The target was a blue (type 1) copper domain-containing protein from Pseudomonadota.

Its sequence: MRGTFRLNWERAVRDRGLLFLLAGALSMPAEAMAATYVVVIEQMRFEPPALTVTRGDRVVWVNKDLFPHTATADKKSFDSHDISPDASWSYVARDAGSYAYSCTLHPTMHAILNVR

The starting minibinder: DDYKKAIKKYKLSYFQKKIMAANVEILKKVSKSPKAKKLIKQAKIIIYDDPPINPKIFKSFKKQIKKILKDQ

Co-folded model of the target and the binder:
């Protein structure tokens, strides 16, 4: 049966195009490839209360409460200080680990940021 | 020394929570705005939670009431 062996220049071009796309992605800056995650602060809670990100990703805490909050790691590896109502705070996760954090103004507010 | 600091913090928190609760009841009567309803809901969480409040939170509550009343 013929058709099991055929040259397909369209597949070769597509494969080269895929290779160029992969090479382009590999040459892009880490920030252009990095994901951004949002943690919403509302009703005295962090949502989600557990978030997993990869090194280089950005995490943005958005305060939707009418009170100030902080996102402060227990071991102080990060500390937003006061995030005012309607404000946000951005953090780039550079080091792998598991980071328990809380609001220093509302000590019942806890969450975990896992960085792979 | 740590005992005396804890009593002072607890007494201040008790007083500030009572003032907040009184102002919540007043705000319910004088404003029906979405922001007023939101402040009331959030303030109730703080008032009835077990830990003492941070005095900065009481200051923020007063500021928010002032903003709500100015916006009416």
């Amino acid at each position: 049966m013929r058709g099991t062996f055929r040259l397909n220049w369209e597949r070769a071009v597509r494969d080269r195009g895929l290779l160029f796309l992969l090479a382009g992605a590999l040459s892009m800056p880490a920030e252009a490839m990095a994901a951004t995650y949002v943690v919403v602060i509302e009703q005295m809670r962090f949502e989600p209360p557990a978030l997993t990100v990869t090194r280089g990703d950005r995490v943005v805490w958005v305060n939707k409460d009418l009170f100030p909050h902080t996102a402060t790691a227990d071991k102080k590896s990060f500390d937003s200080h006061d995030i005012s109502p309607d404000a946000s705070w951005s953090y780039v996760a550079r080091d792998a680990g598991s980071y328990a954090y809380s609001c220093t103004l509302h000590p019942t507010m806890h969450a975990i940021l896992n960085v792979r | 020394d740590d005992y005396k600091k804890a009593i002072k913090k607890y007494k201040l928190s008790y007083f500030q929570k009572k003032i907040m609760a009184a102002n919540v009841e007043i705000l319910k009567k004088v404003s029906k705005s979405p922001k007023a309803k939101k402040l009331i809901k959030q303030a109730k969480i703080i008032i009835y939670d077990d830990p003492p409040i941070n005095p900065k939170i009481f200051k923020s509550f007063k500021k928010q009431i002032k903003k709500i009343l100015k916006d009416q």

All structures and binding effects here were computed rather than measured, so they may be mistaken.

The first trial was p.Gln42Phe, in the binder's second helix. Gln42 touched target Asp65 and Phe67, and hydrogen-bonded to Asp65 and the Leu66 backbone. The variant came out far behind the starting design in the prediction. It had no reliable bound pose, perhaps because a bulky ring could not supply those hydrogen bonds.

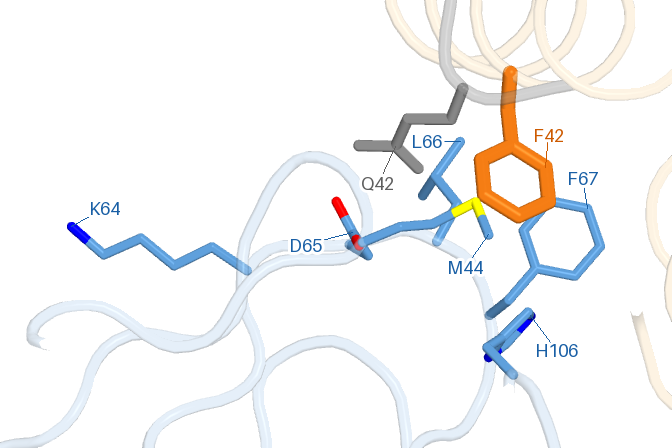
Binder p.Gln42Phe with target Asp65, Leu66 and Phe67, the old side chain in gray, the new in orange and target residues in blue. Throughout, dashed lines are the polar contacts of just the one model drawn; the description keeps to bonds found in a majority of the models.

One turn along, p.Ile46Thr replaced an isoleucine nestled against target Met44, Phe67 and His106. This was expected to hurt badly. The binder's placement became uncertain, and the smaller, polar threonine probably covered that largely nonpolar patch poorly.

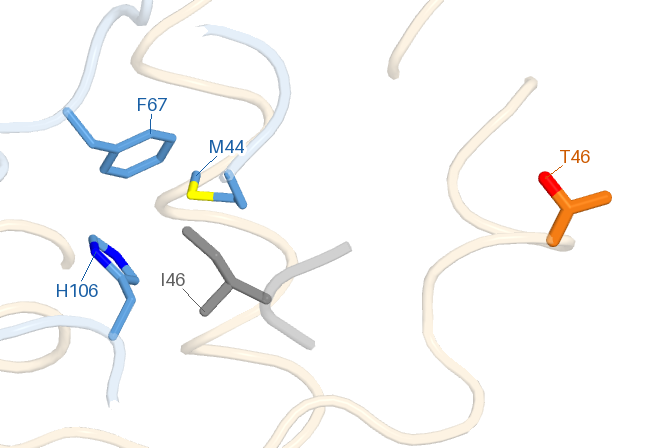
Binder p.Ile46Thr with target Met44, Phe67 and His106.

Next came p.Leu39Trp, where the same helix rested on target Leu66 and Phe67. The prediction put it far behind, without a convincing complex. Tryptophan kept the hydrophobic character, so its size was the likelier problem.

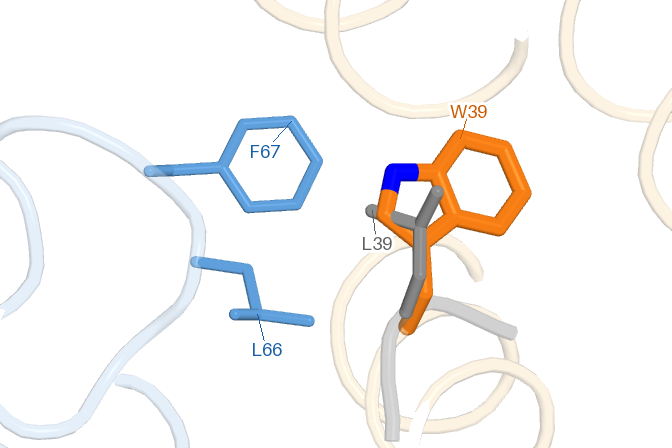
Binder p.Leu39Trp with target Leu66 and Phe67.

Next door, p.Lys38Phe changed a lysine that lay against target Leu66 and hydrogen-bonded to the target's Lys64 backbone. It too was expected to hurt greatly. No dependable pose emerged, leaving both the lost bond and the rigid ring as suspects.

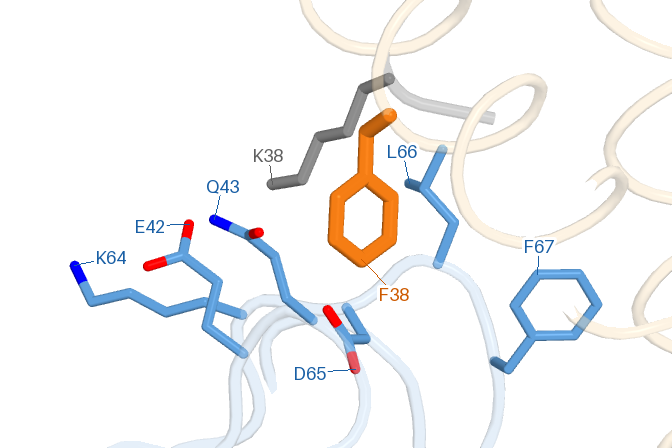
Binder p.Lys38Phe with target Glu42, Lys64 and Leu66.

With p.Lys38Trp, a larger ring replaced that same lysine beside target Lys64 and Leu66. This also fell far behind in the prediction. Its binding mode was unresolved, but the two results suggested that aromatic side chains fitted poorly here.

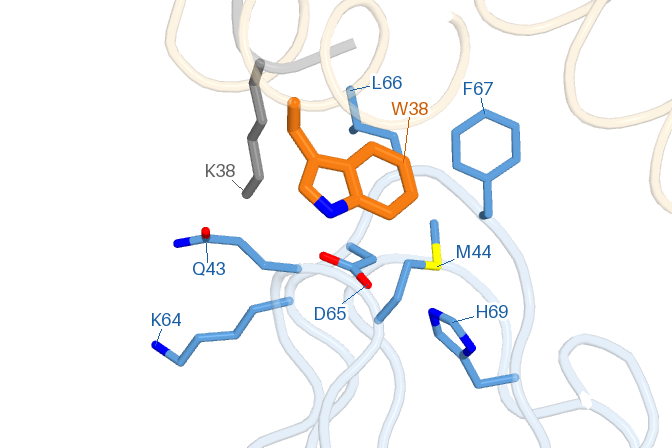
Binder p.Lys38Trp with target Lys64, Asp65 and Leu66.

The mutation p.Ala43Trp enlarged a second-helix residue that only grazed target Phe67. It was expected to hurt severely. The binder could not be placed with confidence, possibly because the space around alanine was too small for tryptophan.

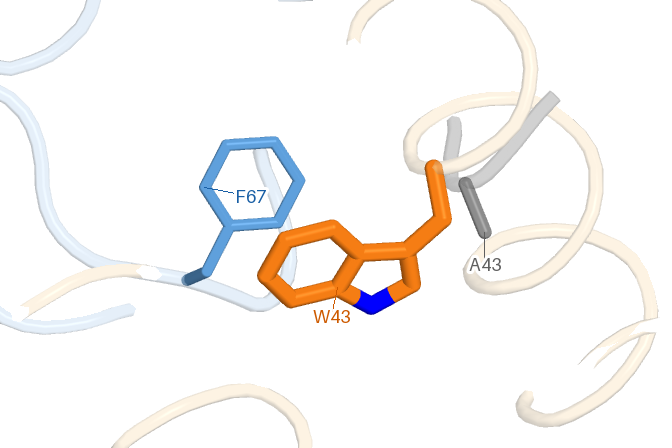
Binder p.Ala43Trp with target Phe67.

Then p.Lys38Leu revisited the lysine that contacted target Lys64 and Leu66. In the prediction it drew about level with the working design, still the starting sequence, and was not kept. Leucine retained the Leu66 contact without the hydrogen bond. That pointed to ring bulk or shape, more than the missing bond, as the earlier trouble at this position.

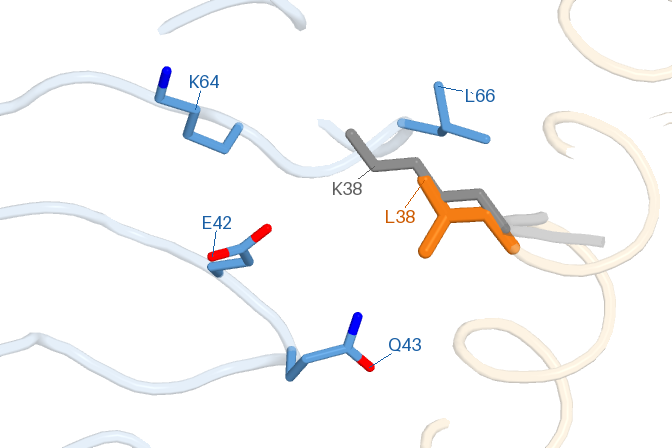
Binder p.Lys38Leu with target Lys64 and Leu66.

In the third helix, p.Ser60Asp altered a serine that lightly brushed target Leu66, Phe67 and Pro68. It came out far behind in the prediction. Aspartate sat against target Pro68, binder Ile57 lost its contact with that proline, and binder Lys41 gained packing against target Gln43. A charge beside nonpolar residues may have been costly, since a carboxylate gives up its water reluctantly.

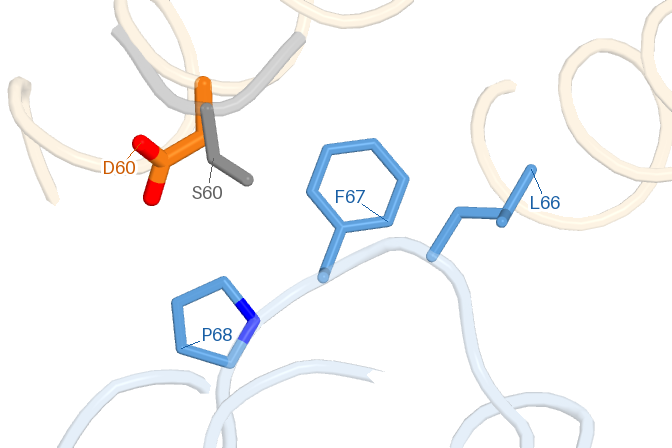
Binder p.Ser60Asp with target Leu66, Phe67 and Pro68.

Back in the second helix, p.Lys35Ser shortened a lysine leaning on target Leu66. Predicted binding hardly changed, and the mutation was set aside. Serine scarcely reached Leu66, suggesting that this contact contributed little.

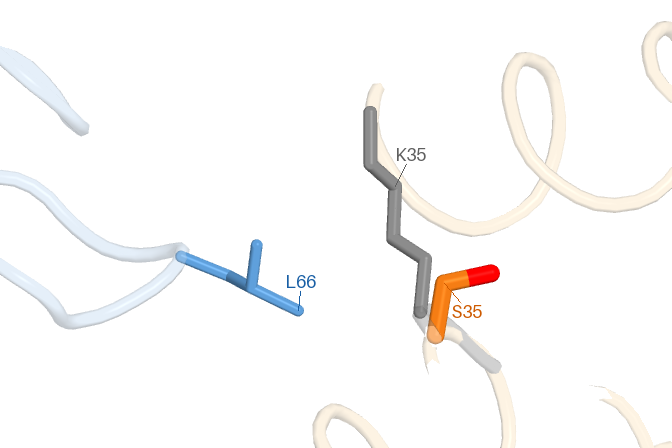
Binder p.Lys35Ser with target Leu66.

Further along that helix, p.Lys41Gln replaced a hydrogen-bond partner of target Gln43. It was expected neither to help nor to hurt, so lysine stayed. Glutamine touched Gln43 without the bond, which implied that neither bond nor charge was essential.

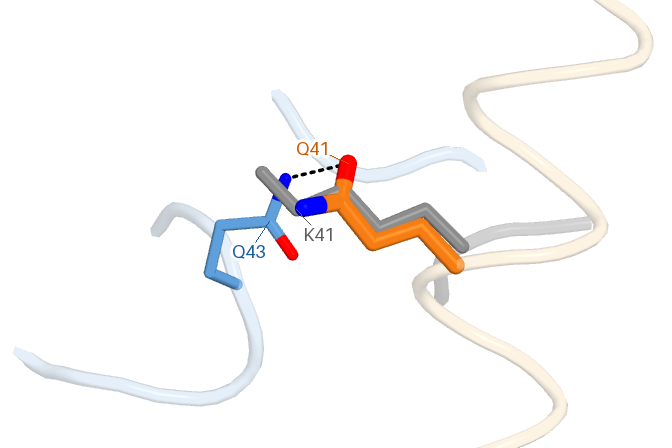
Binder p.Lys41Gln with target Gln43.

The trial of p.Ala43Leu returned to the alanine at the edge of target Phe67. The prediction was roughly a tie, and alanine remained. Leucine now packed against Phe67, as did binder Ser60. Apparently there was room for leucine, unlike tryptophan, but the added contact brought no clear reward.

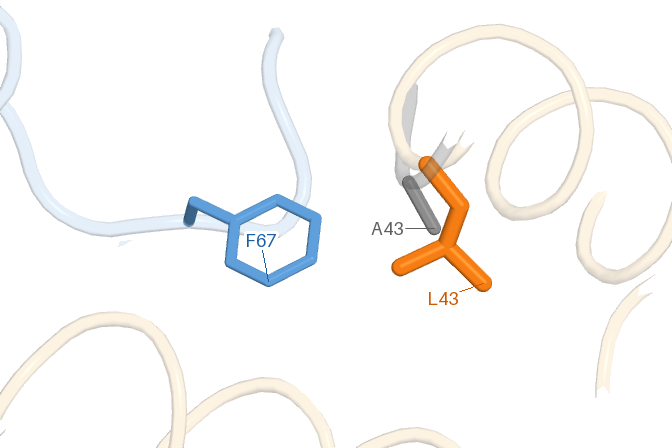
Binder p.Ala43Leu with target Phe67.

In the third helix, p.Lys56His changed a lysine that touched target Leu105 and formed a salt bridge with target Asp82. It finished about even in the prediction and was not adopted. Histidine hydrogen-bonded to Asp82 and still met Leu105, plausibly doing much the same job.

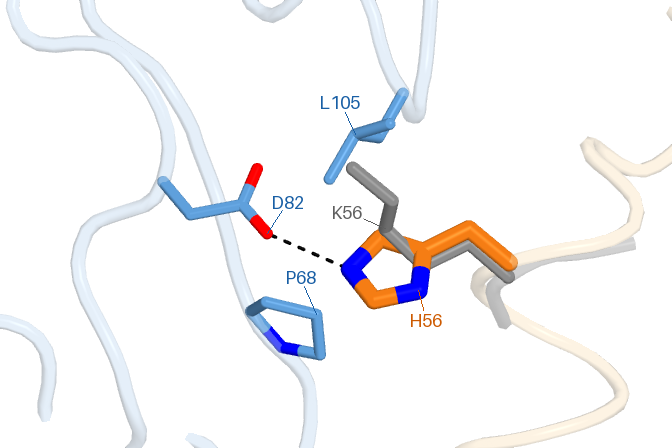
Binder p.Lys56His with target Pro68, Asp82 and Leu105.

Next, p.Gln42Glu put a charge where glutamine had touched target Phe67 and bonded to target Asp65 and the Leu66 backbone. It came out ahead in the prediction and became the working design. Glutamate kept the backbone bond and the Asp65 and Phe67 packing, and added packing against target Met44 and Leu66. It lost the hydrogen bond to Asp65 and brought two negative charges close together. The broader fit may have outweighed that repulsion, though the contacts did not fully explain the gain.

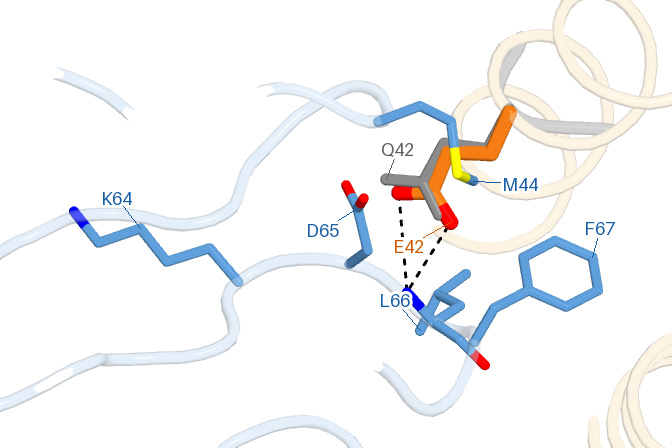
Binder p.Gln42Glu with target Met44, Asp65, Leu66 and Phe67.

On that background, p.Asn54His changed a residue in the loop between the second and third helices, where asparagine rested on target Leu105. This was expected to hurt a great deal. The ring might have crowded the target or disturbed the loop, but without a trustworthy pose the cause stayed open.

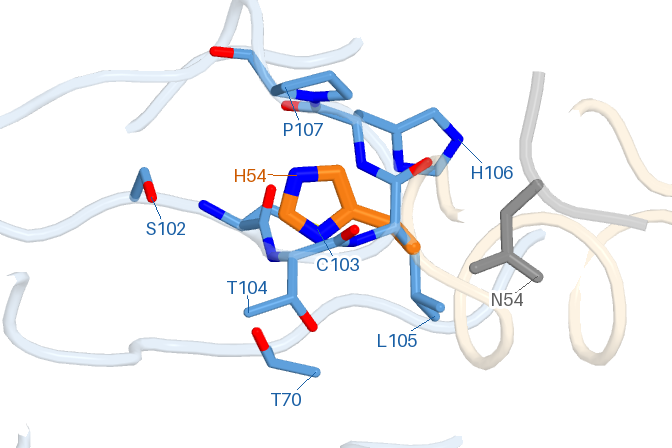
Binder p.Asn54His with target Thr104, Leu105 and His106.

The mutation p.Glu42Lys reversed the charge of the binder glutamate lying among target Met44, Asp65, Leu66 and Phe67. The prediction placed it far behind the working design, with no settled pose. Attraction to Asp65 was evidently not enough. Taken with phenylalanine, the result suggested a site suited to the length and hydrogen-bond-accepting oxygen that glutamine and glutamate share.

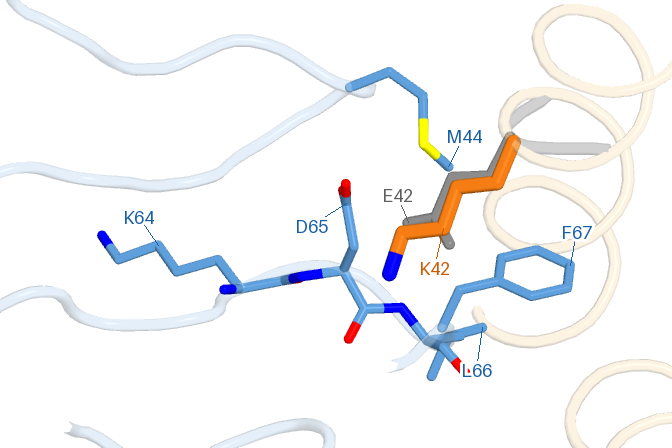
Binder p.Glu42Lys with target Met44, Asp65, Leu66 and Phe67.

Then p.Ile46Leu moved the branch point of the side chain facing target Met44, Phe67 and His106. It was expected to help, and it joined the working design. Leucine kept all three partners, while Asp49 and Pro51 in the binder's loop gained contact with target His106. The altered shape seemingly let that loop settle closer.

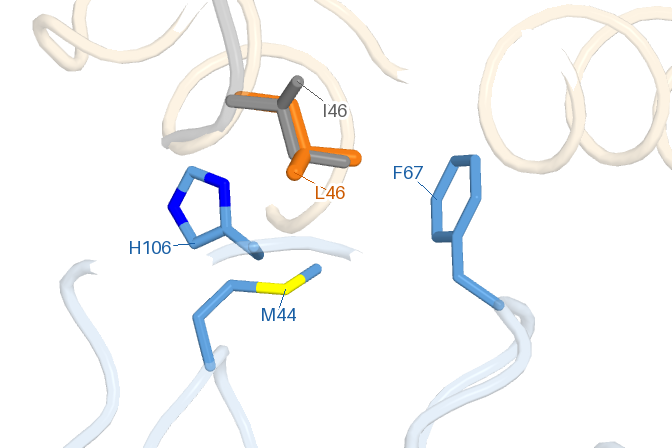
Binder p.Ile46Leu with target Met44, Phe67 and His106.

With p.Leu46Val, that leucine against target Met44, Phe67 and His106 gave way to a shorter residue. The variant came out far behind in the prediction and had no reliable placement. Valine is nonpolar but about the size of threonine, so insufficient reach could have explained both losses.

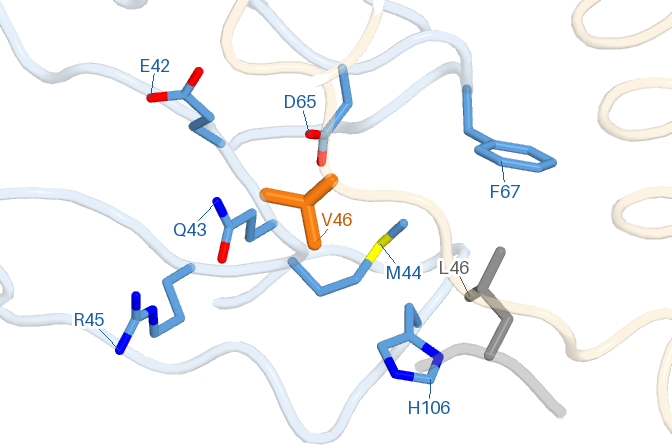
Binder p.Leu46Val with target Met44, Phe67 and His106.

The best design overall carried p.Gln42Glu + p.Ile46Leu. It came out far ahead of the start in the prediction, with a confidently modelled interface.

Its sequence: DDYKKAIKKYKLSYFQKKIMAANVEILKKVSKSPKAKKLIKEAKILIYDDPPINPKIFKSFKKQIKKILKDQ

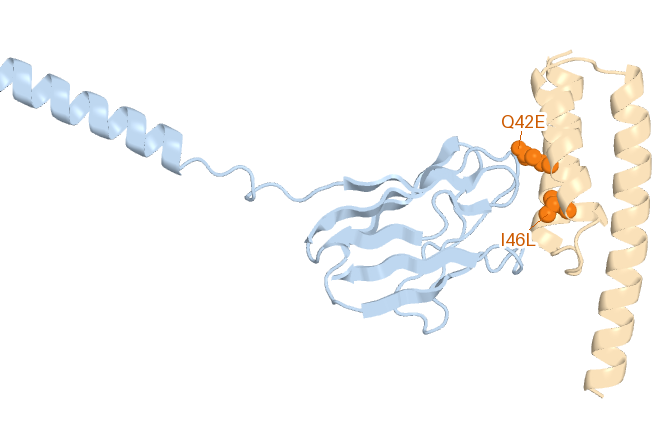
The final complex, with the target pale blue, the binder pale orange and the side chains of p.Gln42Glu + p.Ile46Leu as orange spheres.

So what did this target want from a binder? The predictions favored closely fitted aliphatic side chains over target Met44, Leu66, Phe67 and His106, with leucine at binder positions 39 and 46. Between them they favored glutamate at binder position 42, bonded to the target's Leu66 backbone. They also favored keeping binder Asn54 and the small, neutral Ser60, though each faced only one substitute. Binder Ile45, Asp49, Pro51, Ile57, Phe61 and Gln64 contributed modelled contacts but were never varied.

The predictions were more forgiving at binder positions 35, 41 and 56, which accepted serine, glutamine and histidine respectively, and at 38 and 43, which accepted leucine. They argued against giving the binder aromatic bulk at 38, 39, 42 or 43, lysine at 42, a short side chain at 46, histidine at 54 or aspartate at 60. What they rewarded were subtle changes of chemistry or shape that preserved side-chain size at the heart of the interface.